Interviewer: We begin with a nanobody designed against an Hpt domain-containing protein from a Verrucomicrobiota bacterium.

The starting design is: QVQLQESGGGLVQAGGSLRLSCAASGNISSDDDVGWYRQAPGKEREFVAAIIGGDRKLYADSVKGRFTISRDNAKNTVYLQMNSLKPEDTAVYYCASDPLKYWGQGTQVTVSS

The target is: MGSIHSDPRQLPLLDYHQLETFAVIGVADYLRLLTEVIEDIPKQMDQIRAAIQEGNVPQILARAHGLRGLVAYFGCVAMTESLAQLEKQEHFPPAQATAIHAELQSVWQQSLAALNAWQQSLPSSSP

Here is the predicted structure of the unmutated complex.
């Protein structure tokens, strides 16, 4: 973790209040559903990159919008914000495609690591 | 700000069908996540289905192929079409949004054998 004043974009990765509510409803179903979408999230990020490379702005926005809703449902605050910022961009130069994808991938990997840590902290874990 | 009201529950024989409605009041956009959950007597509330971001649909394994979630944005309503109902589907069904912040009051579904 960098110093506080040198890392102004340190976003919360997860909404832990939302995750605690899911645990009450049925954490096993939540985690199973997350597992079903885990493979799809990288594919959606690849499709965003491809749409930027093609200059297909309607598709960029549609795919960013759909992915934002998906990660928001699972409590991924930082990922949600990154995709919301992407949806607000006025221009998508094709040369930015790789950098945009790398940024999304980095946020997603951190978010997934945080979800795994939260799962391991749950009291229902066997001894 | 957001109020949800379920309807469409009732008594049905095994193998039958029901369609549940979740009507939202207030400004809910087509982006809002809406999910269906159910609670049988003596059991914890469990996930059934959700429609999230655009048109992505998620289902519990126990209902895949039998239940279909859909959205009518003009009516601000989400539907759960339940086919091939089994006694194990007996429960109070709740809809929720944001995604677990606003809840309806529930509608009873009873499936007799």
């Amino acid at each position: 973790m960098g110093s506080i004043h040198s890392d102004p974009r340190q976003l919360p990765l997860l909404d832990y209040h939302q995750l605690e509510t899911f645990a009450v409803i049925g954490v096993a179903d939540y985690l199973r559903l997350l597992t079903e979408v885990i493979e799809d999230i990288p594919k959606q990020m690849d499709q965003i990159r491809a749409a930027i490379q093609e200059g297909n702005v309607p598709q960029i926005l549609a795919r960013a919008h759909g992915l934002r809703g998906l990660v928001a449902y699972f409590g991924c605050v930082a990922m949600t914000e990154s995709l919301a910022q992407l949806e607000k961009q006025e221009h998508f130069p094709p040369a930015q495609a790789t950098a945009i994808h790398a940024e999304l991938q980095s946020v997603w990997q951190q978010s997934l690591a945080a979800l795994n840590a939260w799962q391991q902290s749950l009291p229902s874990s066997s001894p | 700000q957001v109020q949800l009201q379920e309807s469409g529950g009732g008594l049905v024989q095994a193998g039958g069908s029901l369609r549940l409605s979740c009507a939202a009041s207030g400004n809910i956009s087509s982006d809002d996540d809406v999910g269906w959950y159910r609670q049988a007597p003596g059991k914890e509330r469990e996930f059934v289905a959700a429609i999230i971001g655009g048109d992505r649909k998620l289902y519990a394994d126990s209902v895949k192929g039998r239940f279909t979630i859909s959205r009518d944005n003009a009516k601000n309503t989400v539907y759960l079409q339940m086919n091939s109902l089994k006694p194990e589907d007996t429960a109070v069904y709740y809809c929720a949004s944001d995604p677990l912040k606003y809840w309806g009051q529930g509608t009873q579904v009873t499936v007799s054998s």

How does the nanobody sit?

Designer: The structures and binding effects here are all computed predictions, not experimental findings. Numbering runs sequentially along each chain, without an antibody scheme. The binder lies across target helices, with D33, A50, I52, L58 and P99 around target Y73. Its CDR3 meets target Q18, T21, F22 and I25, its CDR1 reaches target H65 and R68, and its framework adds packing and salt bridges.

Interviewer: Could the binder replacement L100->G weaken the interaction?

Designer: Yes, it is predicted to. L100 in CDR3 rests against target T21, F22 and I25. Glycine removes that hydrophobic side chain, and the candidate has no reliable pose.

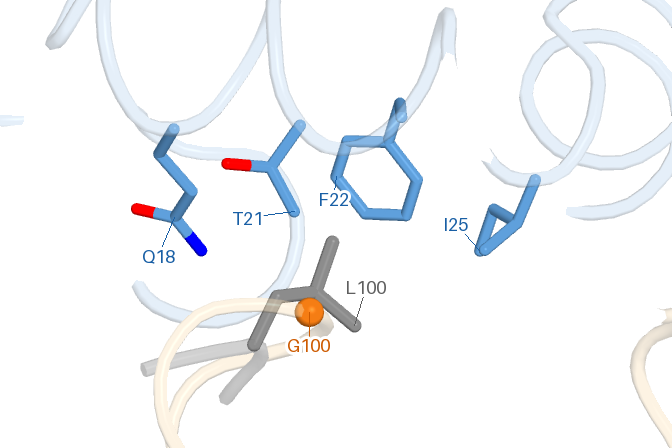
L100->G near target Q18, T21, F22 and I25, with the old side chain gray, the new orange and the target blue. Throughout, dashed lines are the polar contacts of just the one model drawn; the text follows the consensus of the predictions, so the two can differ.

Interviewer: Suppose I claim L100->K binds better than the start. Do you agree?

Designer: No, predicted binding is far worse. No dependable pose emerges, perhaps because a charge suits the greasy patch at target F22 and I25 poorly.

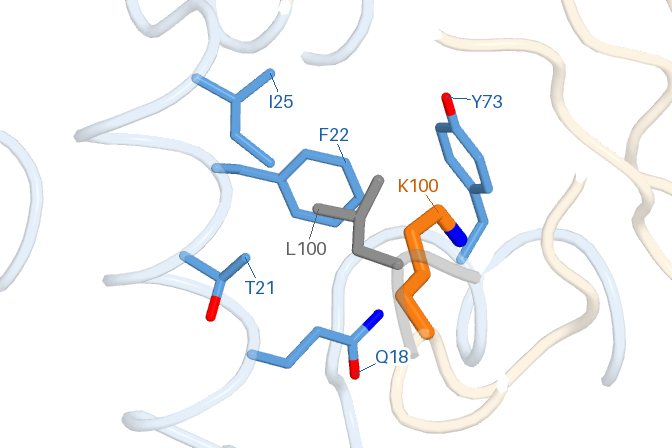
L100->K near target Q18, T21, F22, I25 and Y73.

Interviewer: Consider P99->A/L100->P. Does it raise, lower or preserve binding?

Designer: It lowers predicted binding. A99 keeps proline's partners, target Q18, F22 and Y73, but P100 lacks leucine's contact with target F22, and binder D31 loses its hydrogen bond to target H65. Either replacement could be responsible.

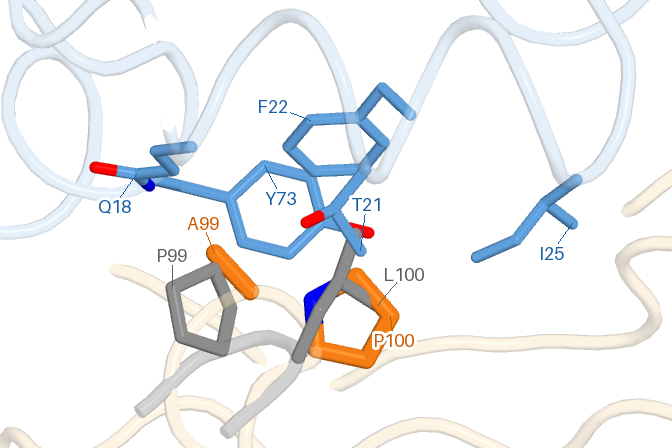
P99->A/L100->P beside target Q18, T21, F22, I25 and Y73.

Interviewer: Does G53->I/P99->F lose affinity?

Designer: No, it is expected to gain affinity. In CDR2, G53 only grazes target G66 and G69, whereas isoleucine packs against H65 and G69. F99 keeps proline's partners and adds target A72. Both larger side chains plausibly fill space, although binder D31 stops packing against target H65. Their shares can't be separated, and both carry forward in the best design so far.

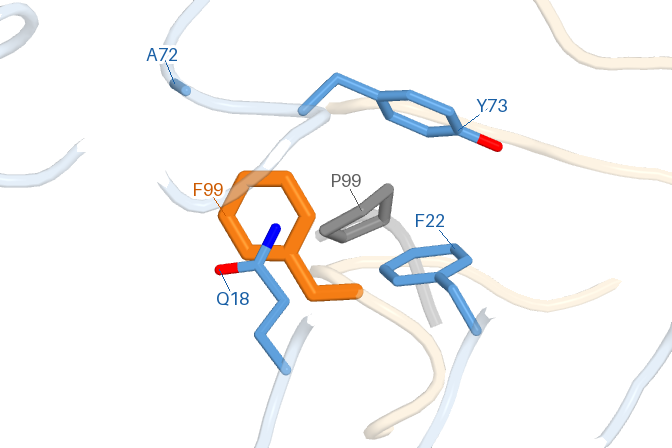
P99->F beside target Q18, F22, A72 and Y73.

Interviewer: Could I52->M/I53->L weaken the interaction?

Designer: Yes, the modelled interaction is weaker. Both keep their partners, with M52 adding target G69 and L53 adding target R68, but binder F47 loses a backbone hydrogen bond with target I25. Touching more residues need not mean fitting better.

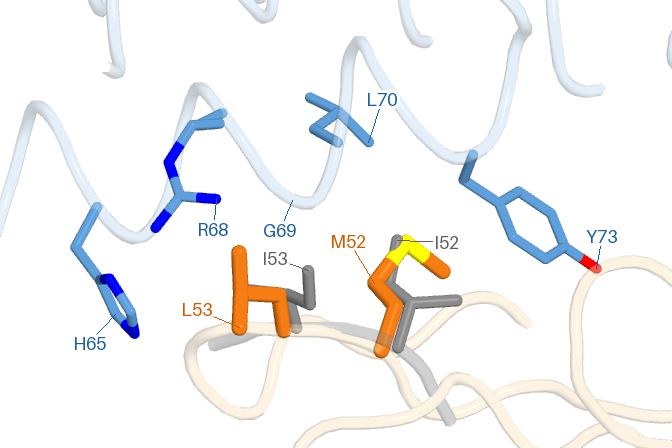
I52->M/I53->L beside target H65, R68, G69, L70 and Y73.

Interviewer: Y59->R/F99->S beats the best design so far: agree or disagree?

Designer: Disagree, it is predicted to bind worse. S99 hydrogen-bonds to target Q18 but gives up the ring's packing against F22, A72 and Y73. R59 merely brushes target L33, without Y59's backbone hydrogen bond to target R32. Binder F47's backbone bond goes too, so several losses may contribute.

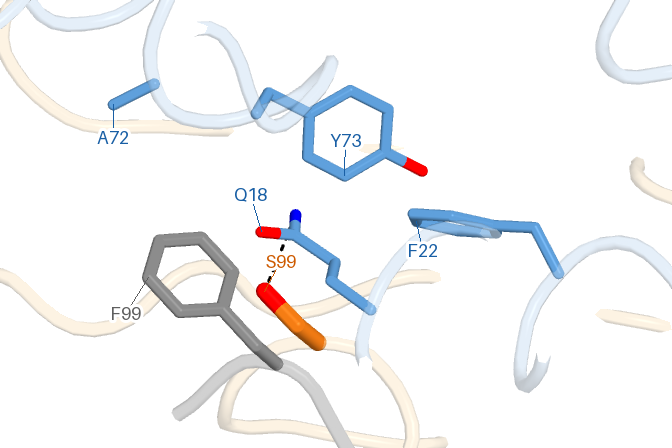
F99->S beside target Q18, F22, A72 and Y73.

Interviewer: Take I53->V/F99->D. Does binding rise, fall or hold?

Designer: It falls sharply in the prediction, leaving no trustworthy pose. Valine shortens the side chain facing target H65 and G69, while aspartate puts a charge where phenylalanine meets target F22 and Y73. The charge looks costlier, but that is inference.

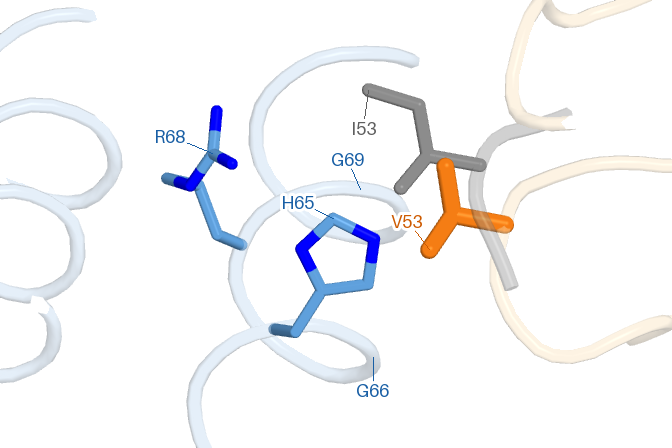
I53->V near target H65, G66, R68 and G69.

Interviewer: Does the G54->E/L58->S candidate lose affinity?

Designer: Yes, the predicted loss is large, and its placement is uncertain. G54 has no stable target contact, while L58 lies against target L33 and Y73. Small, polar serine probably can't supply that packing, though glutamate may also strain the loop.

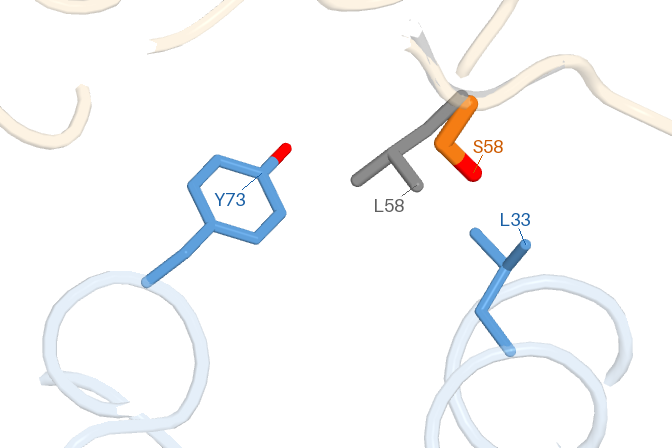
L58->S overlaid on the earlier design's pose, with target L33 and Y73.

Interviewer: Could I52->A weaken the interaction?

Designer: Yes, computed binding weakens. Isoleucine reaches target L70 and Y73, while alanine hardly meets G69. Binder Y37 and A50 gain contacts with target Y73, apparently too little to offset the lost packing and the loss of binder F47's backbone bond.

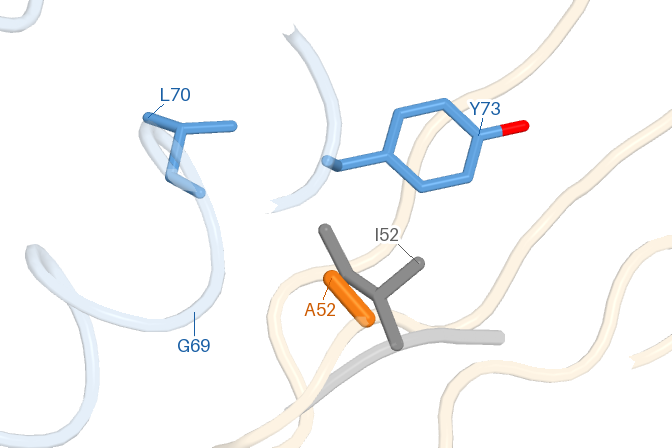
I52->A beside target G69, L70 and Y73.

Interviewer: Would you agree that L58->V makes a better binder?

Designer: No, it is predicted to be far worse, with no settled pose. Valine is still hydrophobic, but shorter and branched nearer the backbone. This suggests that spanning target L33 and Y73 takes leucine's reach and shape.

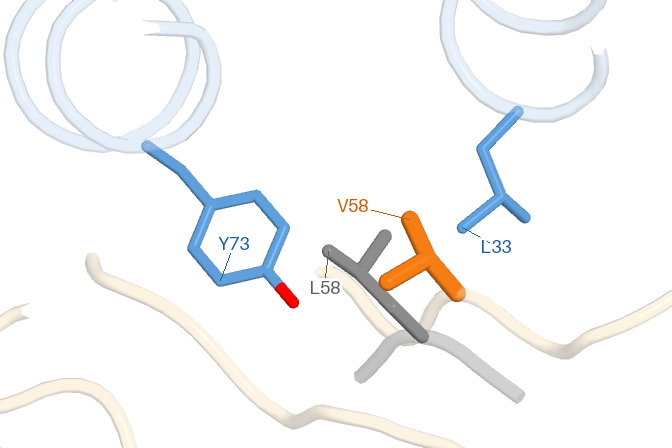
L58->V near target L33 and Y73.

Interviewer: Consider G54->N/Y59->L. What happens to binding?

Designer: It drops in the model. N54 gains only a glancing contact with target G66. L59 skims target L33 and lacks tyrosine's backbone bond to target R32, while binder F99 comes off target F22. Since leucine has the same backbone atoms, a shift in position may explain the missing bond.

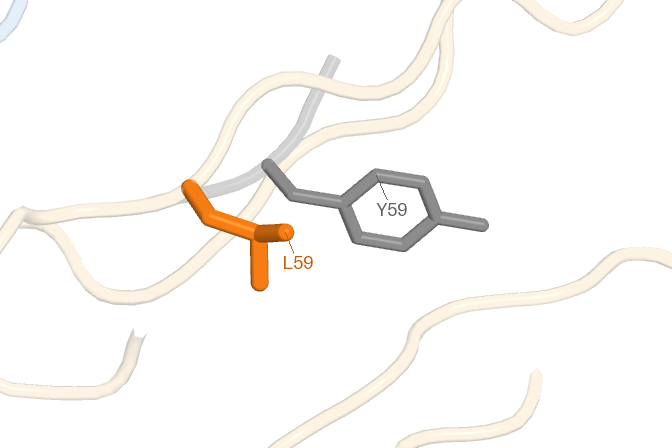
Y59->L, with no target residue near enough to draw.

Interviewer: Does D33->E lose affinity?

Designer: No, it makes a large predicted gain and carries forward. This CDR1 residue packs against target Y73 before and after, and binder A50 now meets that ring too. Glutamate offers the same charge with more reach, which may improve the seating, but the contacts don't explain so large a gain.

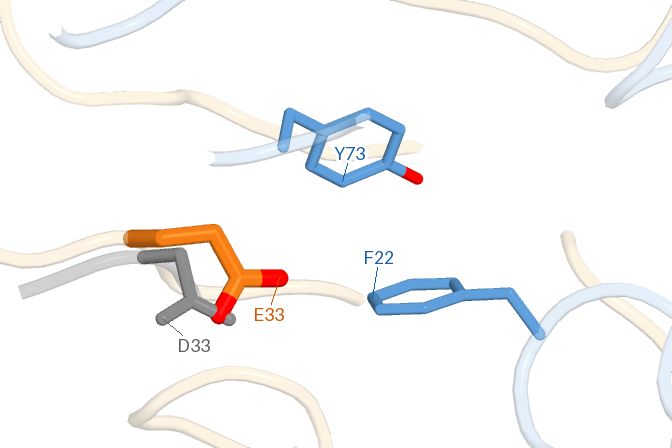
D33->E beside target F22 and Y73.

Interviewer: Could A50->Y/L58->Y weaken the interaction?

Designer: Yes, severely, according to the prediction, and no convincing pose remains. A50 and L58 both touch target Y73, with L58 also against target L33. Two bulky rings probably overcrowd that space.

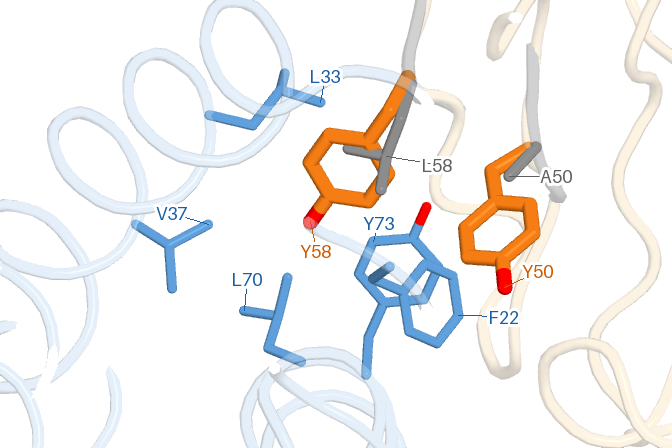
A50->Y/L58->Y overlaid on the earlier design's pose, with target F22, L33, V37, L70 and Y73.

Interviewer: I claim I52->L/L100->G improves on the best design so far. Agreed?

Designer: No, predicted binding is about equal, so neither is kept. L52 retains target L70 and Y73 and adds G69, while G100 trades leucine's packing for a faint touch on target F22. Binder S30 gains a backbone hydrogen bond to target H65, and binder D31 a salt bridge with target R68. These gains may offset the glycine, or L100 may matter less than in the starting design.

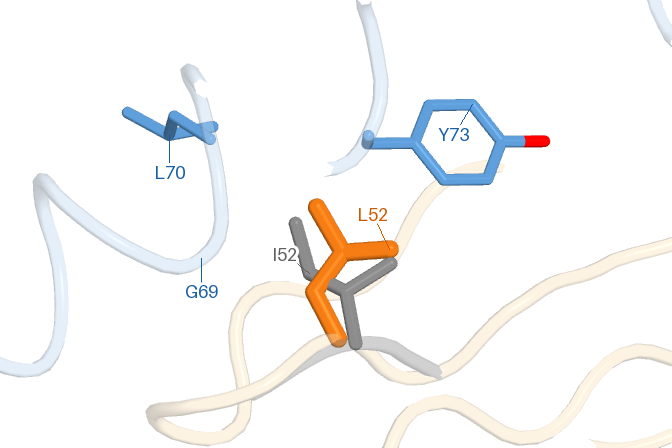
I52->L beside target G69, L70 and Y73.

Interviewer: Does D31->E/I52->R raise, lower or preserve binding?

Designer: It greatly lowers modelled binding, and the candidate can't be placed reliably. Arginine brings a long, charged side chain to where isoleucine meets target L70 and Y73. Glutamate might also disturb D31's hydrogen bond to target H65, so the cause isn't isolated.

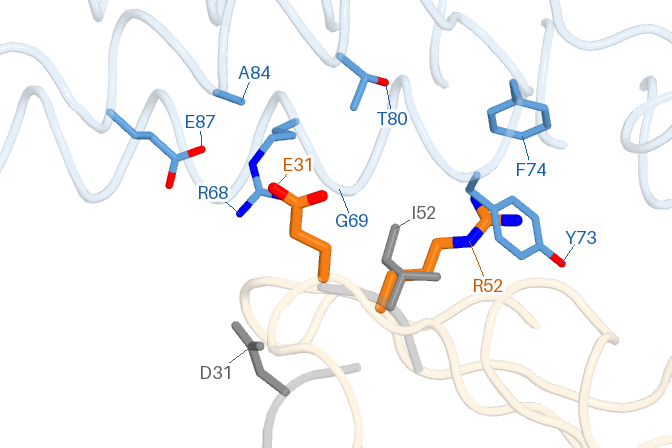
D31->E/I52->R overlaid on the earlier design's pose, with target residues including R68, G69, Y73 and F74.

Interviewer: Does I28->T/I52->T lose affinity?

Designer: No, predicted affinity rises, and both are kept. Binder position 28 has no lasting target contact either way. T52 stays against target Y73 and exchanges L70 for G69, while binder I53 leaves target H65. Threonine keeps isoleucine's branching in a smaller size, which may suit this spot, but the contacts don't clearly explain the gain or say which replacement provides it.

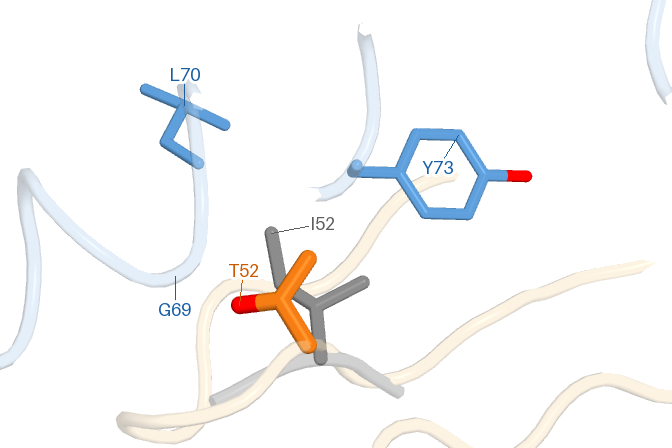
I52->T beside target G69, L70 and Y73.

Interviewer: Which design is best overall?

Designer: The one carrying I28->T/D33->E/I52->T/G53->I/P99->F, which has a confidently modelled interface and is predicted to bind far better than the start.

Its sequence is: QVQLQESGGGLVQAGGSLRLSCAASGNTSSDDEVGWYRQAPGKEREFVAAITIGDRKLYADSVKGRFTISRDNAKNTVYLQMNSLKPEDTAVYYCASDFLKYWGQGTQVTVSS

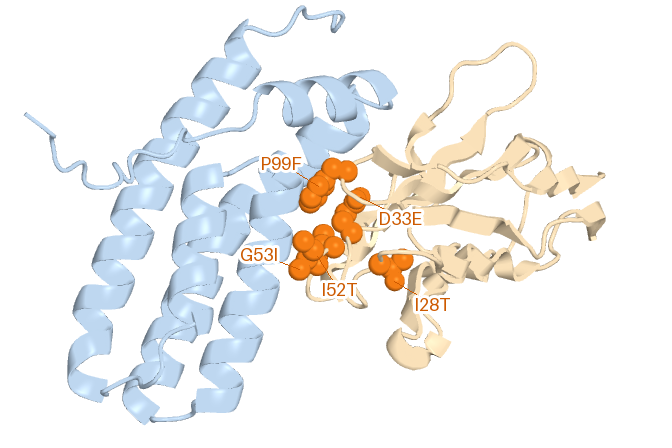
The whole final complex, with the target pale blue, the binder pale orange and side chains that differ from the start as orange spheres.

Interviewer: What does this target want from a binder?

Designer: The predictions favor a close fit around target Y73, supplied by binder E33, A50, T52, L58 and F99. Single replacements give the clearest support to glutamate at 33 and leucine at 58. Paired ones point to phenylalanine at 99, isoleucine at 53 over target G69, and a medium-sized, branched, uncharged residue at 52. Leucine at 100 suits target T21 and F22, though it is not always essential.

Around that center, binder D31 hydrogen-bonds to target H65, binder R56 and D61 form salt bridges with target D40 and R32, and binder Y37, F47 and W103 hold target I25. The predictions favor keeping F47's backbone bond there, and they argue against shortening 58, trimming 52 to alanine, crowding 50 and 58 with rings, or putting charge at 52, 99 or 100.